Target, profilin: MSWNQYTEGIVATGKLDKAAIYSAAGDSLWAETGGFQIAQQEITTIAGGYADPSQLQAHGLHVEGKKYFLLRADDRSIYAKQDDQGIVAVKTKQAIIIAHYPSGVQAQEATAVVEKWADYLIGVGY

Starting binder, a nanobody (VHH): QVQLVESGGGLVQPGRSLRLSCAASGYTISGELMAWYRQAPGKQRELVASILSGGLIHYADSVKGRFTISRDNGKNTVYLQMNSLKPEDTAVYYCNVIIDDYWGQGTQVTVSS

Modelled complex:
């Protein structure tokens, strides 16, 4: 499976400027667009947030050393915002898709794109 | 205005072949994740095949080895070659742009003795 095609497809929508795909446990990087530097501690905390969001609720979501204010955390979807930028992290059966949207993109457009990619991965068994 | 128009459906005997086409207008399919879905009467719509530019292709288990999805970006068209058709392939087949959620009107495929 060429996971780079998925991260490139996400960015090609024009709604996300960086994307990465991790295993659902957050312990293996499957693909990333260049320059998306997520620390292992950051993705580990995100991966645990689907079952137990308490750390994210208490401390916010951290990506690339930047703190994002948590907007939503349920068993599939984690959204967080810093000013008019944000992070969308959606869990599938086997993966976490995590992406950043820059200033000038409406949050709902960015989240819709990542949720659609997640639906597709779930539908094909990931 | 986006339109996806499916064609190539029909009534065929088991073991025969059909080729479906999906012509897009008002939307450029190059680089997009395109799919064929099908829906039999009384059943949920199911993914049959999908294709992303650069050859990332998926098939439902029930059609692997029999169906082939392809695209012609110059004609702005997606195809589904359906070989060794079985009665359980009977359905309305829909073309879909997965990310932007555009759908065609569908083409009927009936496989019957």
């Amino acid at each position: 499976m060429s996971w780079n095609q998925y991260t490139e497809g996400i960015v090609a929508t024009g709604k996300l400027d960086k994307a990465a795909i991790y295993s659902a446990a957050g312990d293996s990087l499957w693909a990333e667009t260049g320059g998306f530097q997520i620390a292992q501690q950051e993705i580990t905390t995100i991966a645990g947030g689907y079952a137990d969001p308490s750390q994210l609720q208490a401390h916010g979501l951290h990506v690339e050393g930047k703190k994002y204010f948590l907007l939503r955390a349920d068993d599939r979807s984690i959204y967080a915002k810093q000013d008019d930028q944000g992070i969308v992290a959606v869990k599938t059966k086997q993966a976490i898709i995590i992406a950043h949207y820059p200033s000038g993109v409406q949050a709902q457009e960015a989240t819709a794109v990542v949720e659609k990619w997640a639906d597709y991965l779930i539908g094909v068994g990931y | 205005q986006v339109q996806l128009v499916e064609s190539g459906g029909g009534l065929v005997q088991p073991g025969r072949s059909l080729r479906l086409s999906c012509a897009a207008s008002g939307y450029t399919i190059s680089g997009e994740l395109m799919a064929w879905y099908r829906q039999a009467p009384g059943k949920q719509r199911e993914l049959v095949a999908s294709i992303l530019s650069g050859g990332l292709i998926h098939y439902a288990d029930s059609v692997k080895g029999r169906f082939t999805i392809s695209r012609d970006n110059g004609k702005n068209t997606v195809y589904l070659q359906m070989n060794s058709l079985k009665p359980e392939d009977t359905a309305v087949y829909y073309c879909n742009v997965i990310i932007d959620d555009y759908w065609g009107q569908g083409t009927q495929v009936t496989v019957s003795s």

The site lay across profilin's N-terminal and C-terminal helices. On the first, the nanobody's CDR2 met Gln5 and Tyr6. On the second, all three CDRs gathered around Lys116, Trp117, Tyr120 and Val124, where broad aromatic rings offered surface for hydrophobic side chains to cover.

All the structures and effects described here were computed, with each design judged at its modelled interface, and none was measured. Each round made one or more substitutions in the parent, the best design up to that point. Residues are numbered sequentially along each chain, without an antibody numbering scheme.

## Round 1: positions 33 and 52

With L33M and L52Y together, the variant was predicted to bind more weakly than the parent. In the parent, Leu33 of CDR1 lay against the target's Trp117 and Tyr120, while Leu52 of CDR2 bridged the helices at Gln5 and Trp117. The variant could not be placed reliably. A longer methionine or a bulkier tyrosine may have disturbed the fit around Trp117, but the pairing hid which mattered.

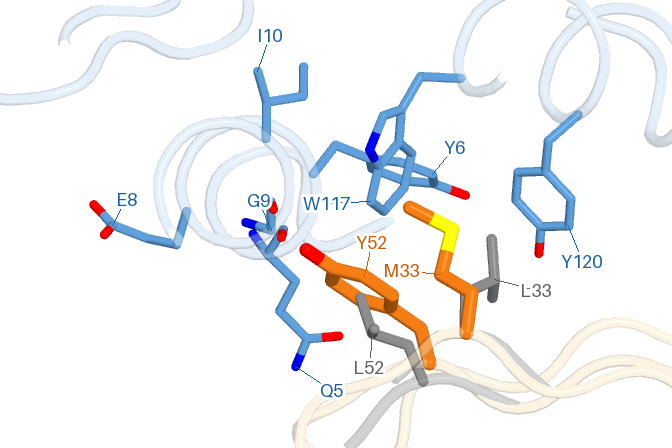
L33M and L52Y laid onto the parent's pose near Gln5, Trp117 and Tyr120, with old side chains gray, new ones orange and target residues blue. The close-ups each come from a single predicted structure, whose polar contacts are dashed; the text counts only contacts that most of the models share.

## Round 2: position 53

Predicted binding strength for the S53H variant seemed about level with the parent's. Ser53, in CDR2, had made no consistent contact with profilin, so there was little to lose. The variant's pose was too uncertain to show whether the histidine reached anything, and the parent was retained.

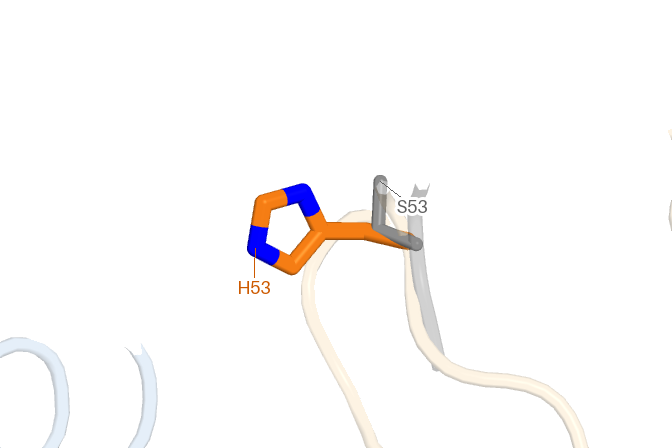
S53H, with no target residue close enough to be drawn.

## Round 3: position 32

In silico, E32R improved affinity over the parent. Glu32 in CDR1 had found no lasting partner, whereas Arg32 hydrogen-bonded to the backbone of the target's Ala12. Arginine's long reach and charged hydrogen-bond donors suit an exposed backbone carbonyl, which a carboxylate cannot satisfy. The binder's Leu52 also picked up a contact with Tyr6. E32R was carried forward.

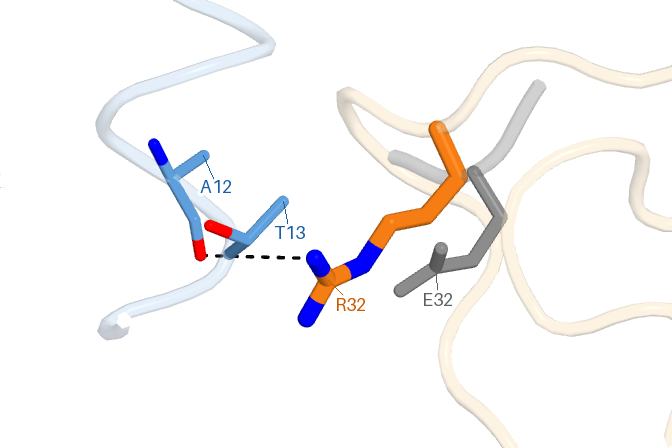
E32R beside the target's Ala12 and Thr13.

## Round 4: positions 52 and 101

Set against the new parent, the L52A and D101Q variant was predicted to bind far more weakly. Leu52 had been touching the target's Gln5, Tyr6 and Trp117, a span too wide for alanine's methyl group. Asp101 in CDR3 had only grazed Lys116, and glutamine removed its charge. No dependable pose emerged, and either substitution could have been responsible.

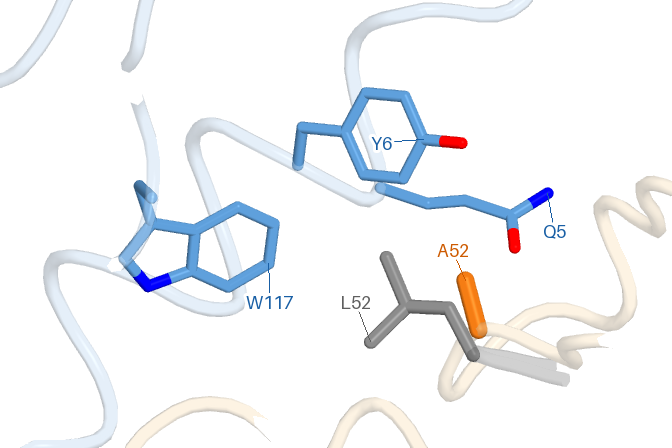
L52A with the target's Gln5, Tyr6 and Trp117.

## Round 5: position 50

Modelled binding strength for S50F was far lower than for the parent. Ser50 of CDR2 had both rested against the target's Tyr120 and hydrogen-bonded to it. Phenylalanine cannot make that bond and needs much more room. The variant had no well-defined pose, but I suspect that the space beside Tyr120 suited only a small polar residue.

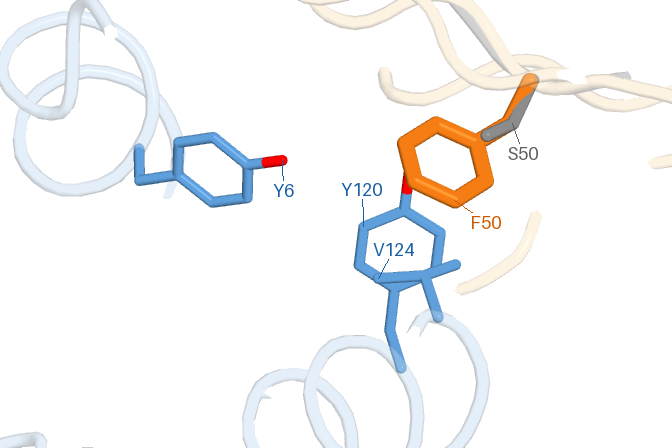
S50F laid onto the parent's pose near the target's Tyr6, Tyr120 and Val124.

## Round 6: position 33

The L33W variant's computed affinity fell far below the parent's. Stacking a tryptophan against the target's Trp117 and Tyr120 might look attractive, but Leu33 already occupied that surface. A large, rigid indole probably could not fit in its place, and the complex was no longer modelled with confidence.

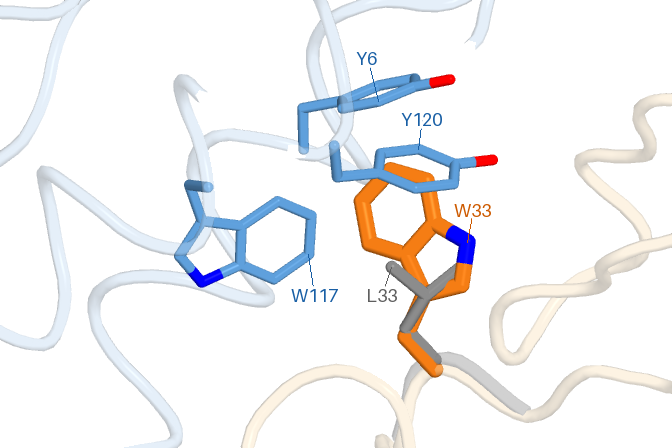
L33W laid onto the parent's pose near the target's Tyr6, Trp117 and Tyr120.

## Round 7: position 101

D101Q on its own gave a variant predicted to bind much more weakly than the parent, with no reliable pose. The binder's Asp101 made only glancing contact with Lys116 in this parent, although it had formed a salt bridge there in the starting design. Charge attraction acts beyond touching distance, which may explain the cost of a neutral amide. Since D101Q alone caused a large loss, round 4 said little about L52A.

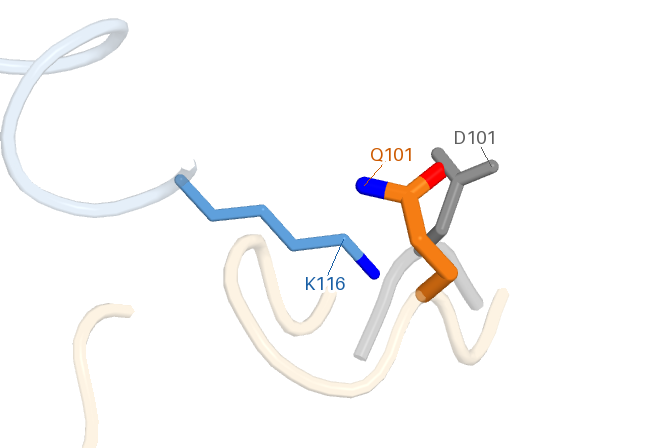
D101Q beside the target's Lys116.

## Round 8: positions 98 and 99

For I98G combined with I99Y, predicted binding strength was far below the parent's. In CDR3, Ile98 had leaned on the target's Tyr120, and Ile99 on Lys116 and Trp117. Glycine removed one side chain and allowed more backbone freedom, while tyrosine put a broad ring in place of the other. Either could have spoiled the fit, and the uncertain pose did not distinguish them.

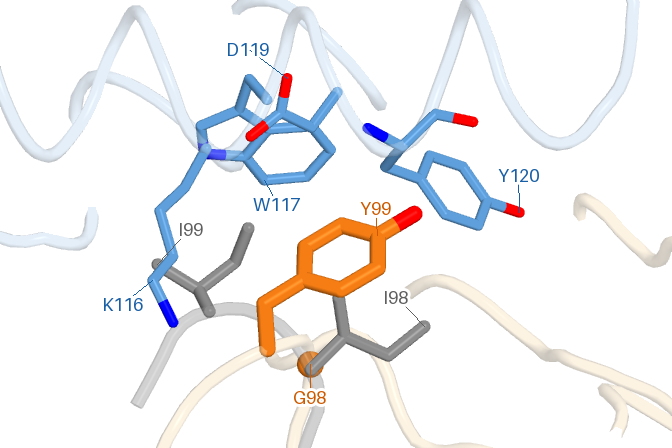
I98G and I99Y laid onto the parent's pose near the target's Lys116, Trp117 and Tyr120.

## Round 9: position 52

In silico, L52F lowered affinity sharply relative to the parent and left the binding pose unresolved. Phenylalanine kept the position hydrophobic, so shape was the likelier problem. Leu52 nestled among the target's Gln5, Tyr6 and Trp117, where a flat ring may not have fitted as a branched chain did.

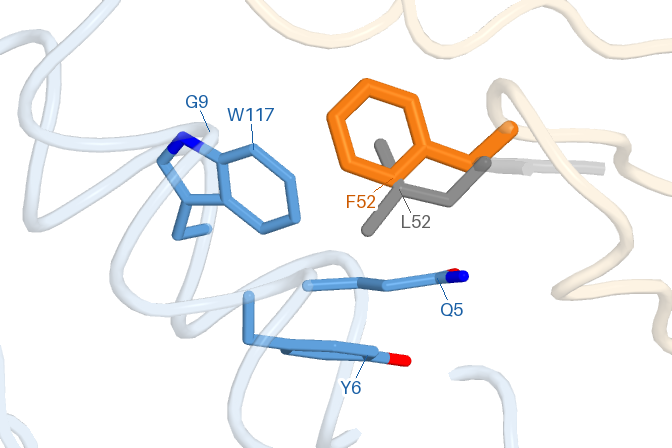
L52F among the target's Gln5, Tyr6, Gly9 and Trp117.

## Round 10: position 99

Compared with the parent, the I99V variant was expected to bind far more weakly. Valine is isoleucine less one carbon, and that carbon may have been needed to reach the target's Trp117 and the aliphatic stem of Lys116. With no trustworthy pose for the variant, the contacts could not explain why so small a trim cost so much.

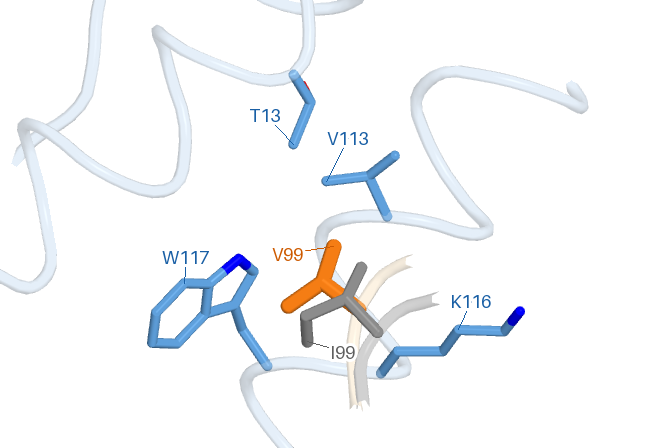
I99V near the target's Thr13, Val113, Lys116 and Trp117.

## Round 11: position 33

Binding strength for L33M alone seemed far lower than for the parent, and the prediction settled on no clear pose. Methionine is close to leucine in volume, but unbranched and more flexible. Hydrophobicity was apparently not enough against the target's Trp117 and Tyr120, which seemed to favor leucine's particular shape. This substitution may also have contributed to the loss in round 1.

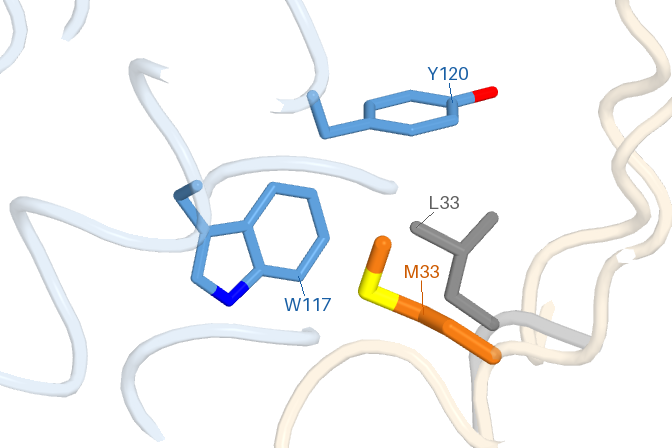
L33M beside the target's Trp117 and Tyr120.

## Round 12: positions 56 and 100

With L56M and D100E, computed affinity improved over the parent. Leu56 in CDR2 had contacted the target's Met1, Gln5 and Tyr6, and Met56 kept these while also reaching Ser2. In CDR3, Asp100 had lacked a regular partner, and the longer Glu100 just brushed Thr13. Both extended the edge of the interface, though neither could be credited separately. Both were carried forward.

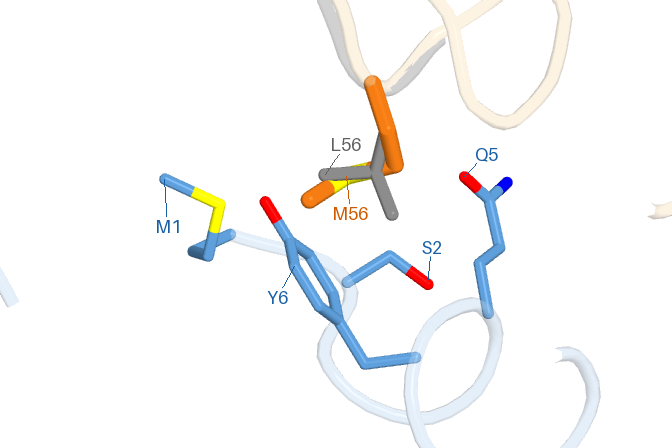
L56M with the target's Met1, Ser2, Gln5 and Tyr6.

## Round 13: position 33

The L33Y variant was predicted to bind far more weakly than the updated parent, and its placement was uncertain. Tyrosine brought a rigid ring and a hydroxyl to the spot where Leu33 met the target's Trp117 and Tyr120. Taken with tryptophan and methionine, it suggested a closely fitted space that favored a compact, branched side chain.

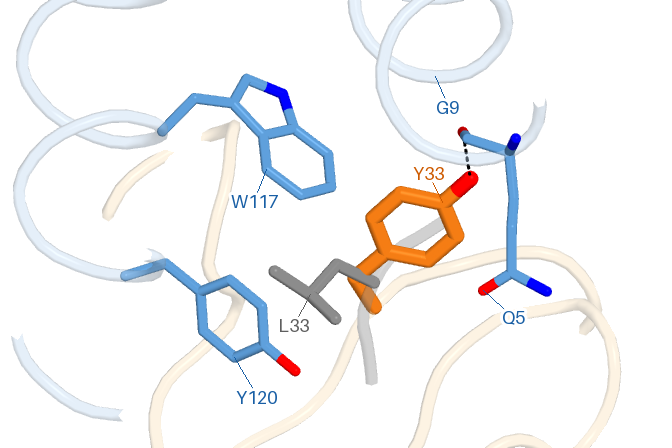
L33Y near the target's Gln5, Gly9, Trp117 and Tyr120.

## Round 14: positions 53, 54 and 56

For S53H, G54P and M56V together, predicted binding strength was far higher than for the parent. Ser53 had by now acquired a hydrogen bond to the target's Gln5, and His53 lay against that residue instead. Val56 held Gln5 and Tyr6 but gave up Met1 and Ser2. Position 54 had no persistent target contact as either glycine or proline.

These contacts did not explain so large a gain. Proline restricts the backbone and may have steadied CDR2 in a useful conformation, but it was never tested alone, and S53H had made little difference in an earlier parent. All three substitutions were carried forward.

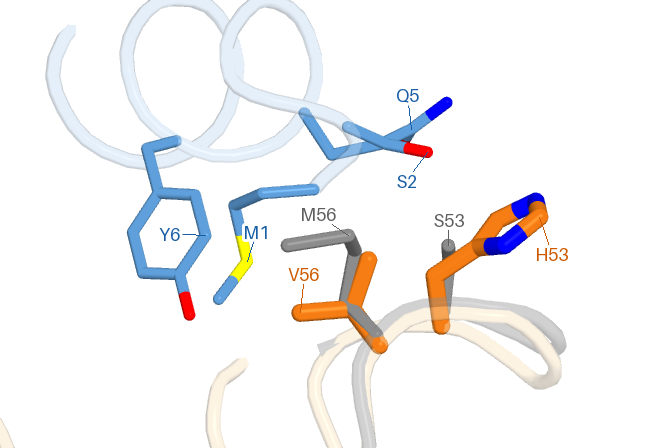
M56V and S53H with the target's Met1, Ser2, Gln5 and Tyr6.

## Round 15: positions 53 and 56

In silico, H53N with V56M brought a steep decline in affinity from the parent. His53 had covered the target's Gln5, and Val56 had met Gln5 and Tyr6, but the variant could not be positioned with any certainty. Methionine had served at 56 before, so the loss might have reflected the missing histidine ring or a poorer fit for methionine in the proline-containing loop.

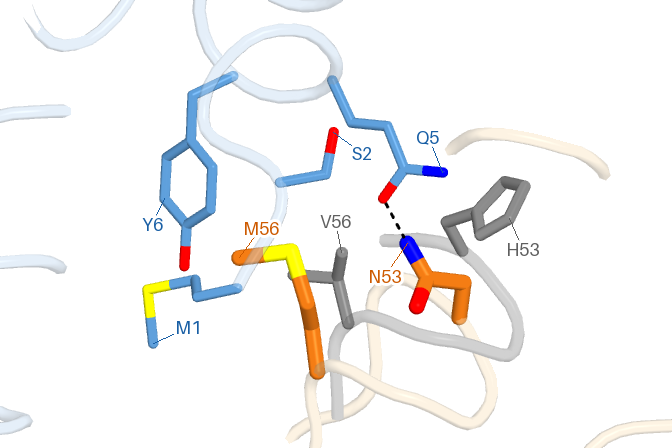
V56M and H53N with the target's Met1, Ser2, Gln5 and Tyr6.

## Round 16: position 32

Against the parent, the R32Q variant was predicted to bind more weakly. Gln32 still hydrogen-bonded to the backbone of the target's Ala12, so the contacts alone did not account for the drop. Arginine had now outperformed both glutamate and glutamine, suggesting that its positive charge or extra length added something beyond the bond itself.

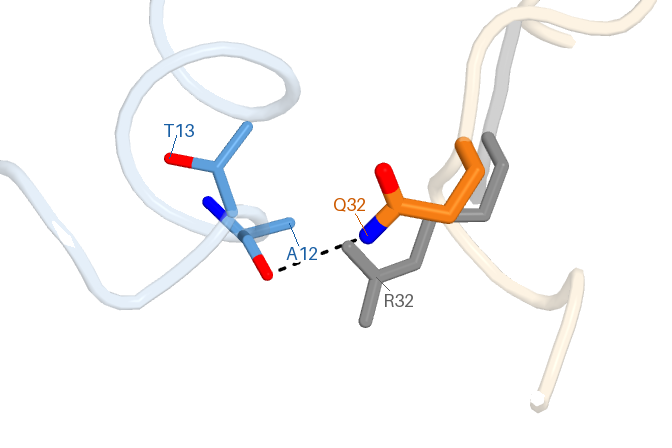
R32Q beside the target's Ala12 and Thr13.

## Round 17: position 53

Modelled binding strength for H53Y came out lower than for the parent. Tyr53 lay against the target's Gln5 just as His53 had, so no partner was lost. The smaller imidazole, which can both donate and accept hydrogen bonds, may have suited this polar surface better, though the contacts did not show why.

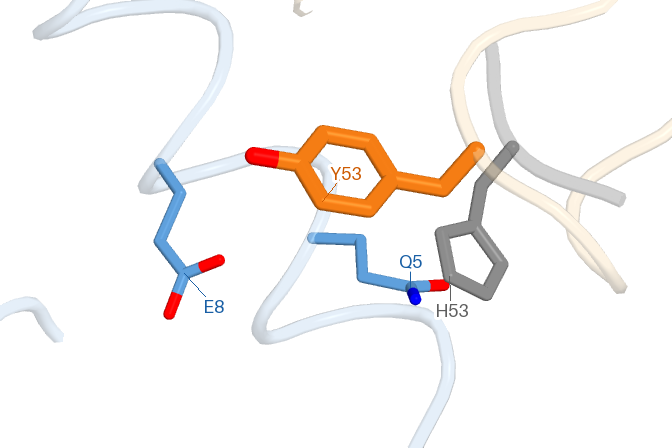
H53Y near the target's Gln5 and Glu8.

## Round 18: positions 33, 50 and 56

The combination of L33I, S50V and V56Q had a computed affinity far below the parent's, and no convincing pose. Isoleucine moved the branch point of the side chain facing the target's Trp117 and Tyr120. Valine at 50 lacked the hydroxyl that had bonded to Tyr120, and glutamine at 56 put a polar amide where valine had met Gln5 and Tyr6. Any of these could have contributed.

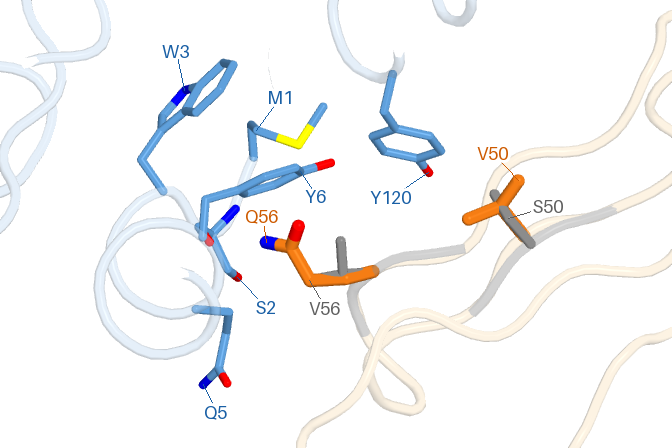
V56Q and S50V laid onto the parent's pose near the target's Gln5, Tyr6 and Tyr120.

## Round 19: positions 31 and 100

With G31N and E100T, the variant was predicted to bind much more weakly than the parent. Gly31 in CDR1 had only skimmed the target's Gly9, and Glu100 had only skimmed Thr13. Asparagine might have crowded a close approach to the helix, while threonine removed reach and charge. The variant's pose was unreliable, and such light contacts left the large loss unexplained.

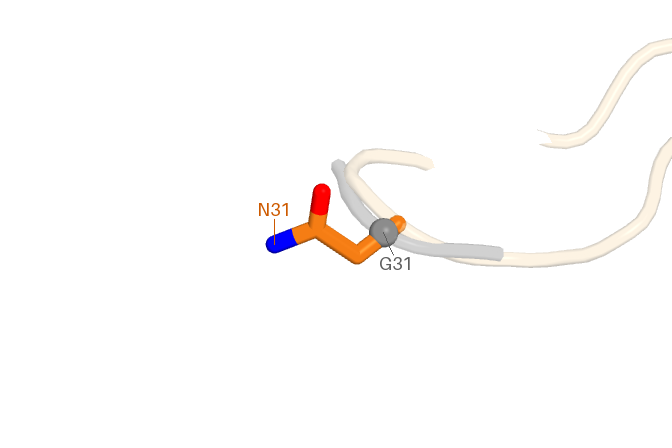
G31N, with no target residue close enough to be drawn.

## The resulting design

The best design overall came from round 14: QVQLVESGGGLVQPGRSLRLSCAASGYTISGRLMAWYRQAPGKQRELVASILHPGVIHYADSVKGRFTISRDNGKNTVYLQMNSLKPEDTAVYYCNVIIEDYWGQGTQVTVSS

It differed from the start by E32R, S53H, G54P, L56V and D100E, and was predicted to bind far better, with moderate confidence in the modelled interface.

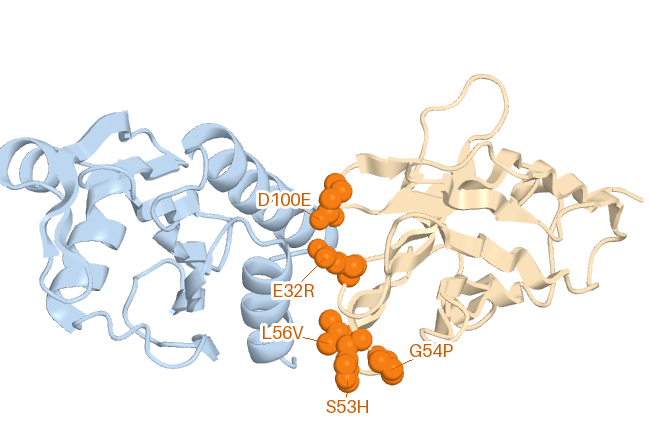
The whole final complex, with profilin pale blue, the nanobody pale orange and side chains that differ from the start shown as orange spheres.

## What this target wants

The predictions favored closely fitted aliphatic side chains around profilin's aromatic residues: Leu33 against Trp117 and Tyr120, Leu52 among Gln5, Tyr6 and Trp117, and Ile99 against Val113, Lys116 and Trp117. The binder's Ile98 on Tyr120 and His58 on Val124 completed this face, though the first was never varied alone and the second not at all.

Around that core, they favored a small hydrogen-bonding serine at 50 for Tyr120, an arginine at 32 for the Ala12 backbone, and an aspartate at 101, which formed a salt bridge with Lys116 in the final model. Toward the N-terminal helix, His53, Pro54 and Val56 were favored as a set.

They argued against aromatic rings at binder positions 33, 50 and 52, against neutralizing 32 or 101, and even against conservative changes such as L33M and I99V. Every predicted gain came from the rim of the interface, with the core left as it began.